User: A proline directly after a cysteine marks the site on this target, an alkyl hydroperoxide reductase subunit C/thiol specific antioxidant domain-containing protein from Cytophagales.

Target: MPTRLLSSIFLLATIFFAQASTPPPARVRVTFFLSTECPISQQYLPQIRKLHREFSGRGVDFRAYFPLRTDNARMLTRFRRDYPLPFPTLPDTEHRQVRWFRATIIPEVVVQDQTGTVVYQGAIDDWYVDLGKHRPEPTQPYLRNALMALLDGRPVAIPKTEAVGCFIE

Starting minibinder, 81 residues: QDEAERERVEAKIRRYAKEYGAKVSLKDLDSGFTEEQFDRAFRKIVREIRREGYPRFKGFPGLTAAQLLVVFQLARRYLAQ

The two are predicted to dock like this:
């Protein structure tokens, strides 16, 4: 009597149900729209690295899309050598992600909660007032505040801001 | 004095934009751009695009993002000639 065979089948089915009923924890997702060809985008790279260092171990995944036609895979390979980012950087030259999120500016950031709902979209912070002017230091860390709110289980107080930068064409 | 230099730089930008077929916006371009700053930035950015395929926008502490973007747009079109 193959009692051990039935136990093995039941155990396998139990393991599959446990894996299906306890999926990996859903994560907060930060998506940047960046470019090698935008001065404001390049100038934000240190702050982006700082935010990644602060949040990546706290259930927050980061990625960046590069939607300009000239930011192809070969260009990004070269750019990563000089300006490494510790998370995936991907071309979006067909504008699939741009259209999905309705992104219009570089740099622009989108934050999705654990359900995939967009809860913040706009500027990283208020460092730039317009293309000709920036503050000495930002006074409103919009992205950081949104991430802190999500991790604390609070609503995002400012869910939308206007980004300053280069138009996505 | 400063007004005359600003006008010379803006005239140079308009001339290059016409010659290279570049689309540039002057409405966000603040004053304070000297001809020496423009010429130095243009040469350096042209060299960087030739070498790396993209510009490095650091090393220009006196230039705004609008000024750097205009220089880049002109340099990119200049190189496409």
């Amino acid at each position: 009597m193959p009692t051990r065979l039935l136990s093995s089948i039941f155990l396998l089915a139990t393991i599959f149900f446990a894996q299906a009923s306890t999926p990996p924890p859903a994560r907060v997702r930060v998506t940047f729209f960046l470019s090698t060809e935008c001065p404001i985008s390049q100038q934000y790279l240190p702050q982006i690295r700082k935010l990644h260092r602060e949040f990546s171990g706290r259930g927050v995944d980061f990625r960046a899309y590069f939607p300009l036609r000239t930011d192809n895979a070969r260009m990004l390979t070269r750019f990563r050598r000089d300006y490494p980012l510790p998370f995936p950087t991907l071309p979006d030259t067909e504008h699939r992600q741009v259209r999905w999120f309705r992104a219009t500016i570089i740099p622009e950031v989108v934050v999705q909660d654990q359900t995939g709902t967009v809860v913040y979209q706009g500027a990283i912070d208020d460092w730039y007032v317009d293309l000709g002017k920036h503050r000495p230091e930002p006074t409103q860390p919009y992205l950081r505040n949104a991430l802190m709110a999500l991790l604390d289980g609070r609503p995002v107080a400012i869910p939308k801001t206007e980004a300053v930068g280069c138009f996505i064409e | 004095q400063d007004e005359a230099e600003r006008e010379r730089v803006e005239a140079k930008i308009r001339r290059y934009a016409k010659e290279y077929g570049a689309k540039v916006s002057l409405k966000d371009l603040d004053s304070g751009f000297t001809e020496e700053q423009f010429d130095r930035a243009f040469r350096k950015i042209v060299r960087e695009i030739r070498r790396e395929g993209y510009p490095r926008f650091k090393g220009f502490p006196g230039l705004t993002a609008a000024q750097l973007l205009v220089v880049f747009q002109l340099a990119r079109r200049y190189l496409a000639q």

How do they meet?

Expert: All structures and binding effects here are computed, not measured. The binder's F57, L68 and L69 surround that proline, target P39. A binder loop carrying Y54 and R56 reaches target D82, while helix 3 spans from target L131 to target E37.

User: State how A65T/L68E/L69F alters the interaction.

Expert: The predicted interaction is greatly diminished. Originally, binder A65 rests against target I40 and Y128, L68 against P39, and L69 against P39 and C166. The mutant cannot be placed reliably. Added charge and bulk may disrupt this nonpolar patch, though no single mutation can be blamed.

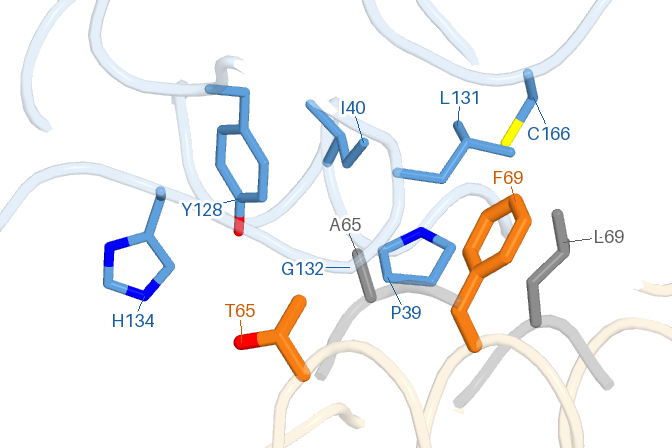
A65T and L69F near target P39, I40 and C166, with old side chains gray, new ones orange and target residues blue. Each close-up shows one of several predicted models, with close polar atoms joined by dashes; some don't hold up in repeat predictions, and the text doesn't count them.

User: Is D30F/R56V/A66P likely to strengthen binding?

Expert: No, it is predicted to weaken it severely, leaving no dependable binding mode. Binder D30 only grazes target G132, but R56 forms a salt bridge with D82, and A66 shares a backbone hydrogen bond with L131. Valine lacks the charge and proline lacks a backbone NH, so either could contribute.

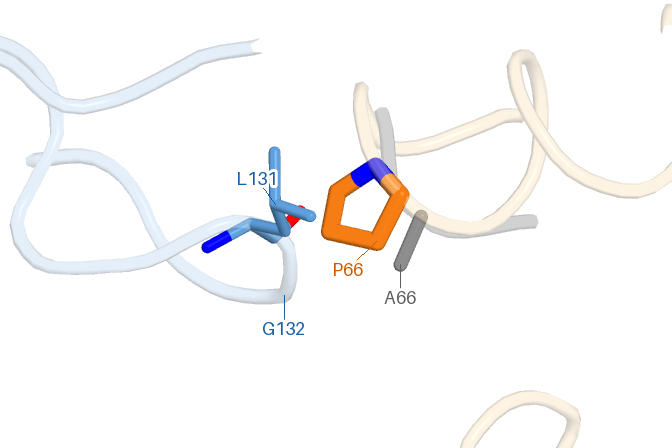
A66P laid onto the earlier design's pose, beside target L131 and G132.

User: Evaluate the effect of T64W on affinity.

Expert: Predicted affinity decreases. Binder T64, just before helix 3, lies against target G132. Tryptophan keeps that contact and adds target K133, so the contacts alone do not explain the loss.

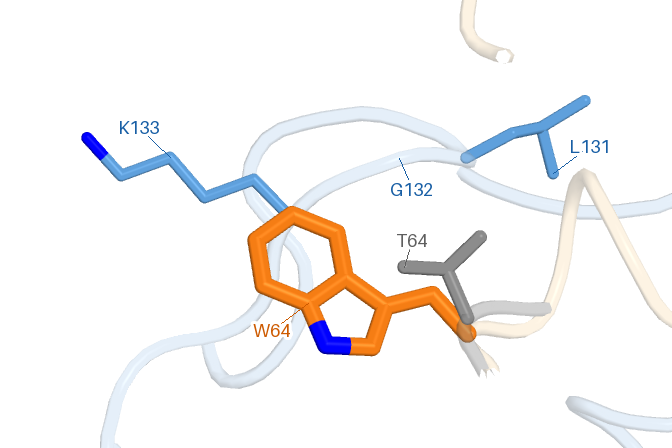
T64W beside target L131, G132 and K133.

User: Does F57V compromise binding relative to the running best?

Expert: Yes, modelled binding suffers badly. The binder's loop residue F57 covers target E37, C38, P39 and Q42. Valine keeps the backbone hydrogen bond to Q42 and picks up Q43, but loses E37 and C38, while binder Y54 loses target M75. A short, branched side chain probably cannot span the surface that the ring covers.

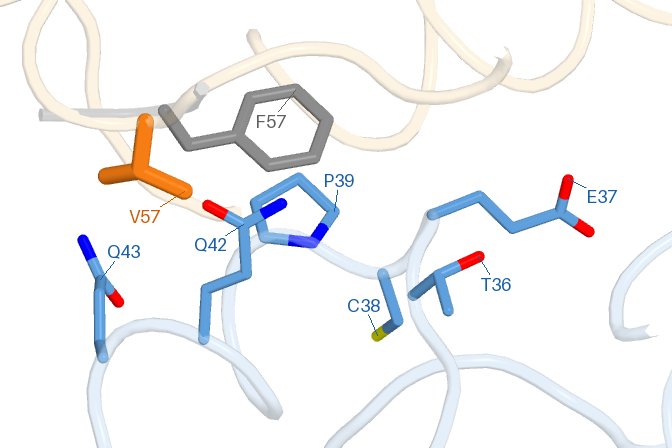
F57V with target E37, C38, P39, Q42 and Q43.

User: Is Q73R a gain or a loss for binding?

Expert: Seemingly neither; the prediction is a wash. Neither side chain at this helix 3 position makes a lasting target contact. Binder A65 loses its contact with target Y128 at no evident cost. The starting design remains the running best.

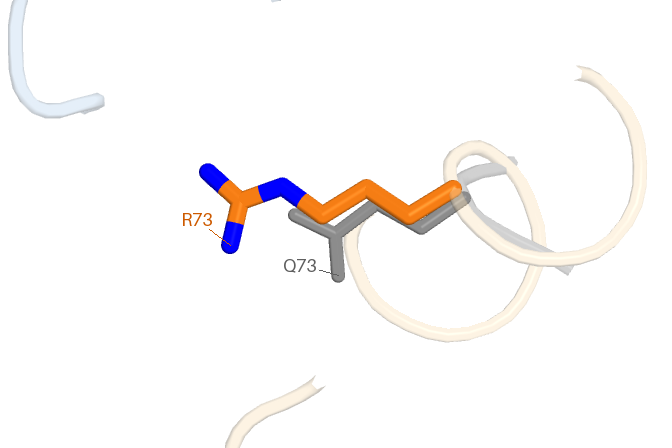
Q73R, with no target residue close enough to be drawn.

User: Would Q37E/E52N/L79V be a step backward?

Expert: No, it is a predicted step forward. In helix 2, binder E52 sits close to the likewise negative target D82. Asparagine removes that charge and makes a backbone hydrogen bond to target R78, while binder P55 gains contact with target E37. Binder positions 37 and 79 have no steady target partner before or after. Relieved repulsion is plausible, but E52N is not tested alone. All three mutations carry forward.

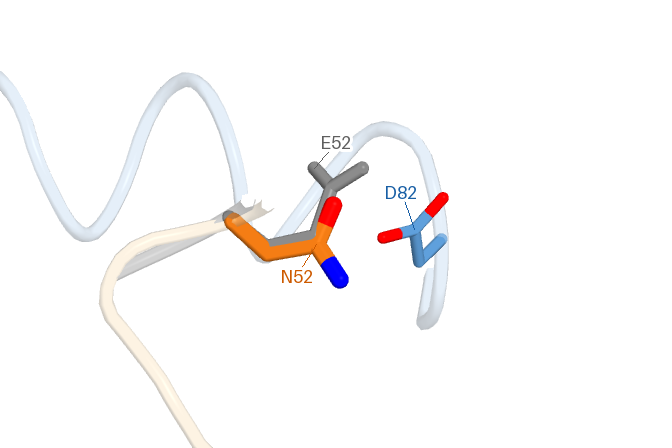
E52N beside target D82.

User: How does D28H alter the interaction?

Expert: The modelled interaction is enhanced. In the running best, the binder's loop residue D28 touches target D130 and L131, bringing like charges together. Histidine keeps both contacts without the negative charge, which probably explains the gain. D28H joins the running best.

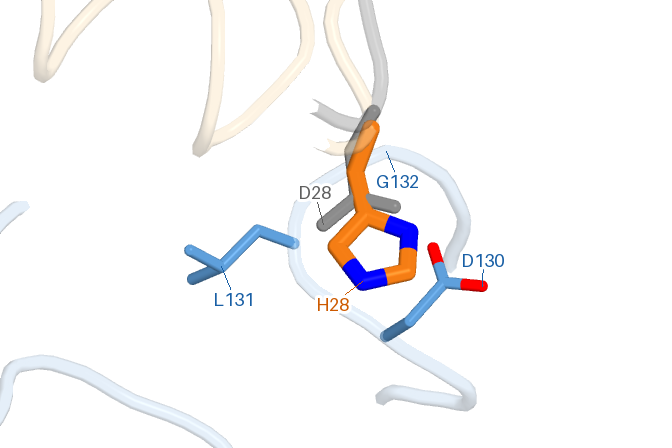
D28H with target D130, L131 and G132.

User: Is Y54T/P55I/F57L likely to strengthen binding?

Expert: No, expected binding is far weaker, and the binder's placement becomes uncertain. Binder Y54 nestles among target T36, M75, R78, F79 and Y83 and hydrogen bonds to D82, while P55 and F57 make backbone hydrogen bonds to Q42. Removing both rings and a rigid proline may cost the loop its packing and shape, though these effects cannot be separated.

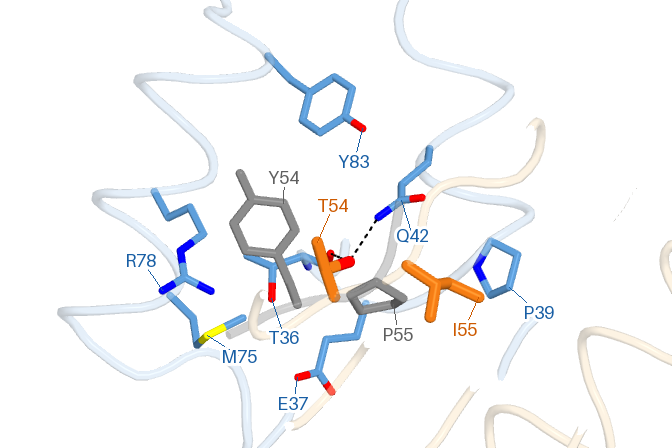
Y54T and P55I near target T36, E37, Q42, M75, R78 and Y83.

User: What does F72Y do to affinity?

Expert: Computed affinity decreases. Binder F72, on helix 3, leans on target E37. Tyrosine preserves the contact and adds a hydrogen bond to E37, so the contacts do not account for the decline. Perhaps the bond fails to repay the cost of taking polar groups out of water.

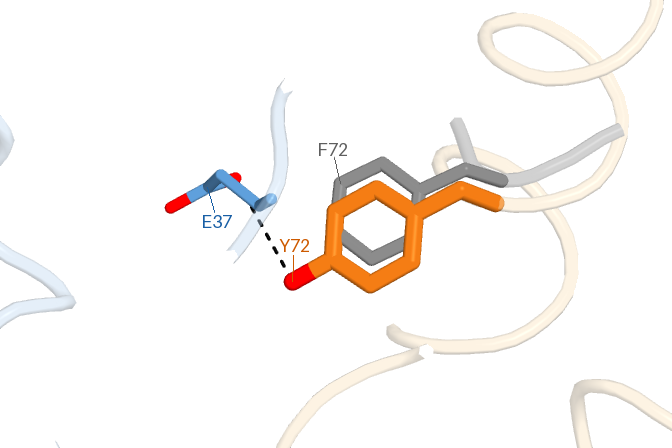
F72Y beside target E37.

User: Does L68N compromise binding relative to the running best?

Expert: Yes, severely in the prediction. Binder L68 presses against target P39, and with asparagine no reliable complex emerges. This single mutation suggests that the proline ring needs a nonpolar partner, which a polar amide of similar size cannot replace.

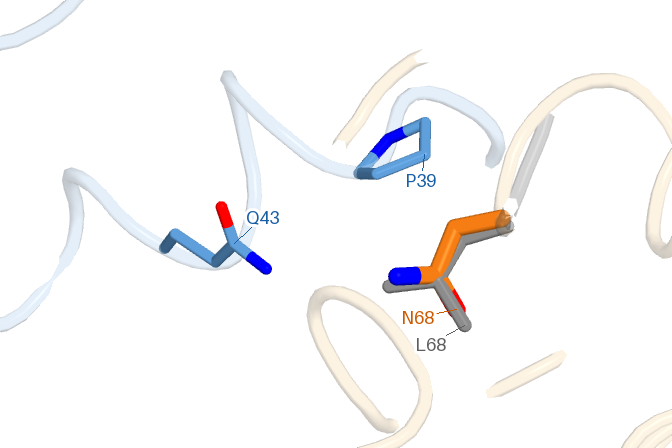
L68N laid onto the earlier design's pose, near target P39 and Q43.

User: Is F57Y/A65M/R76V a gain or a loss, in your view?

Expert: A large predicted loss, and the binder shifts. Its Y57 gives up target E37 and C38 and hydrogen bonds to Q43. In the running best, binder A65 touches target P39, I40 and L131; methionine reaches Q43 and Y128 but loses L131, including a backbone hydrogen bond. Binder V76 touches target E37 and T70 without the old salt bridge to E37, which binder R77 takes over. Binder F72 also moves from target E37 to P39. The larger side chains may force this rearrangement, but the cause is not isolated.

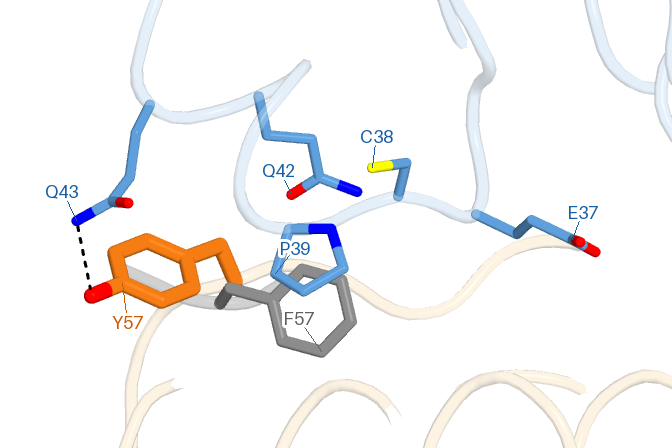
F57Y with target E37, C38, P39, Q42 and Q43.

User: Would L68G be a step backward?

Expert: Yes, predicted binding worsens sharply, with no trustworthy placement. Glycine removes the side chain that meets target P39 and may also loosen helix 3. Together with L68N, this points to a need for nonpolar bulk here.

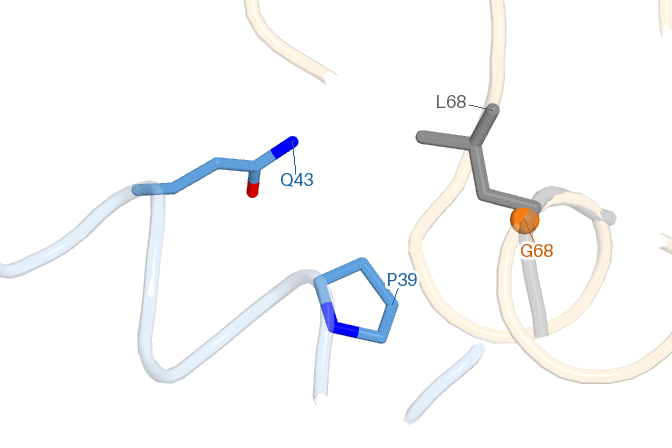
L68G near target P39 and Q43.

User: State how F72I alters the interaction.

Expert: The computed interaction is diminished. Where the binder's phenylalanine lies against target E37, isoleucine only brushes E37 and P39. Being hydrophobic seems insufficient, and since tyrosine also loses, the position apparently prefers a ring without a hydroxyl.

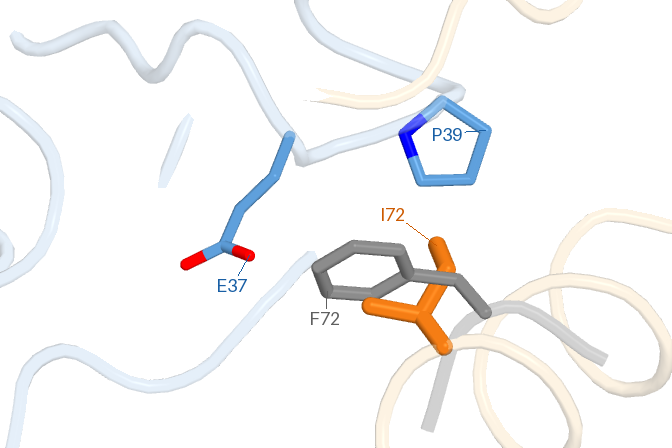
F72I near target E37 and P39.

User: Is H28G/R56N/F72Q likely to strengthen binding?

Expert: No, it is expected to weaken it. Binder G28 loses target D130 and L131 and only skims G132. Binder R56 pairs with target D82 and touches Y83, whereas asparagine offers just a hydrogen bond to Y83. Binder Q72 still touches target E37 and adds a hydrogen bond. The new bonds seemingly fail to offset the combined losses.

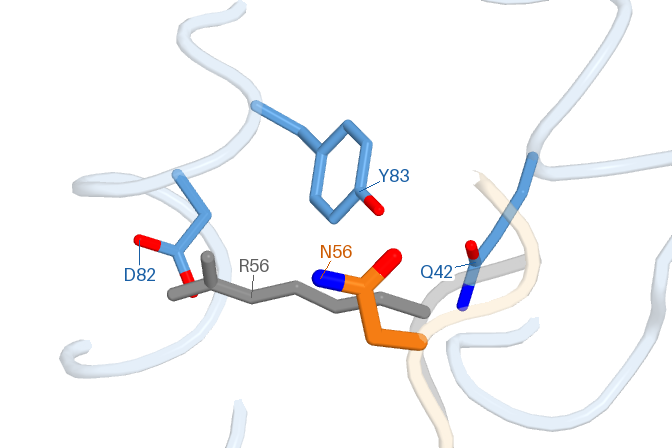
R56N with target Q42, D82 and Y83.

User: Evaluate the effect of H28E on affinity.

Expert: Modelled affinity decreases. Binder H28 rests on target D130 and L131, while glutamate scarcely reaches L131. Restoring a negative charge probably pushes the side chain away from D130, consistent with the D28H result.

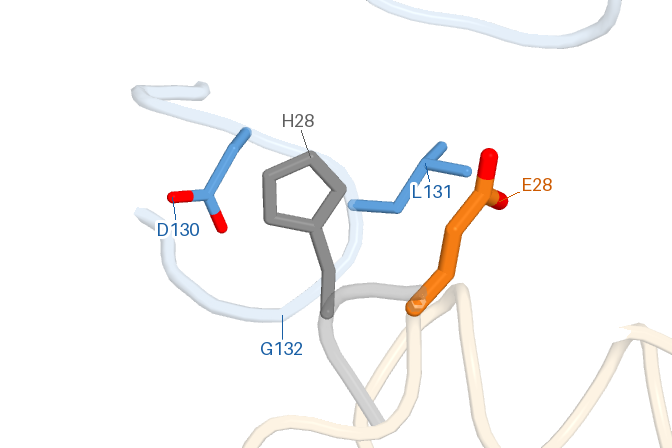
H28E with target D130, L131 and G132.

User: Does G53N/F57Y/R76D compromise binding relative to the running best?

Expert: Yes, predicted binding falls steeply, and the arrangement is unresolved. The binder's loop residue G53 has only glancing contact with target M75 and R78. F57Y adds a hydroxyl to the ring beside target P39, and R76D turns the salt bridge partner of target E37 into a like charge. Any of these changes could contribute.

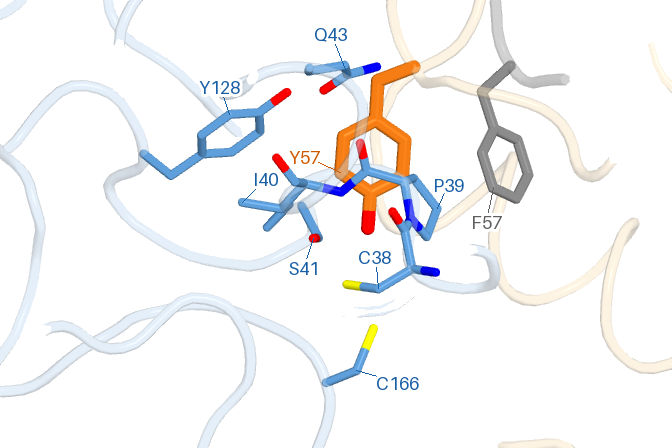
F57Y laid onto the earlier design's pose, with target C38, P39, I40 and Q43.

User: Is R56Y/F57Y/A65Y a gain or a loss for binding?

Expert: Seemingly a heavy loss, with no convincing complex predicted. Binder R56 gives up the charge that pairs with target D82, F57 gains a hydroxyl, and the small A65 becomes a large ring where target P39, I40 and L131 converge. Crowding is plausible, but the individual effects remain unknown.

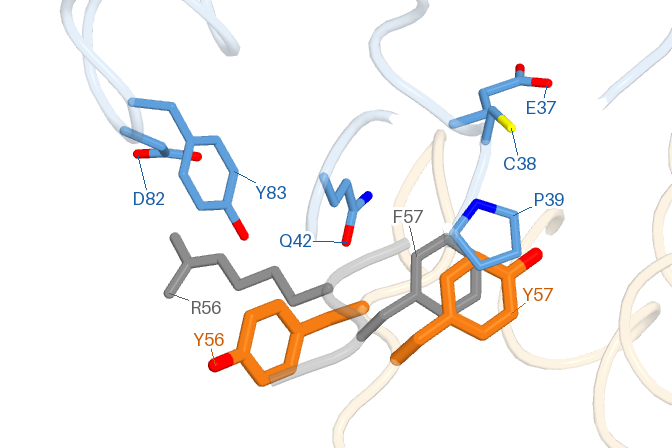
F57Y and R56Y near target C38, P39, Q42, D82 and Y83.

User: Which design is best overall?

Expert: The one carrying D28H/Q37E/E52N/L79V. Its predicted binding is far better than the starting design's, and its interface is modelled with confidence.

Final sequence: QDEAERERVEAKIRRYAKEYGAKVSLKHLDSGFTEEEFDRAFRKIVREIRRNGYPRFKGFPGLTAAQLLVVFQLARRYVAQ

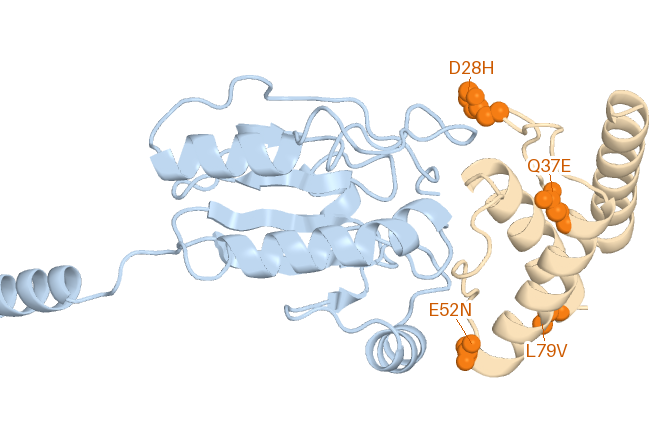
The whole final complex, with the target pale blue, the binder pale orange and side chains that differ from the start as orange spheres.

User: What does this target want from a binder?

Expert: The predictions favor nonpolar packing around target P39, most clearly phenylalanine at binder position 57 and leucine at 68. Beside target E37, they prefer binder F72 to tyrosine or isoleucine. Near target D130, they prefer binder H28 to either acid.

With support only from combined mutations, they also favor a small binder A65, an aliphatic L69, an aromatic Y54, and a backbone at 65 and 66 that can hydrogen bond to target L131. The same caution applies to a neutral binder position 52 and to binder R56 and R76 opposite target D82 and E37.

They disfavor negative charges facing the target's acids, a small or polar residue at binder position 68, valine at 57 and tryptophan at 64. An extra contact or hydrogen bond does not by itself improve predicted binding.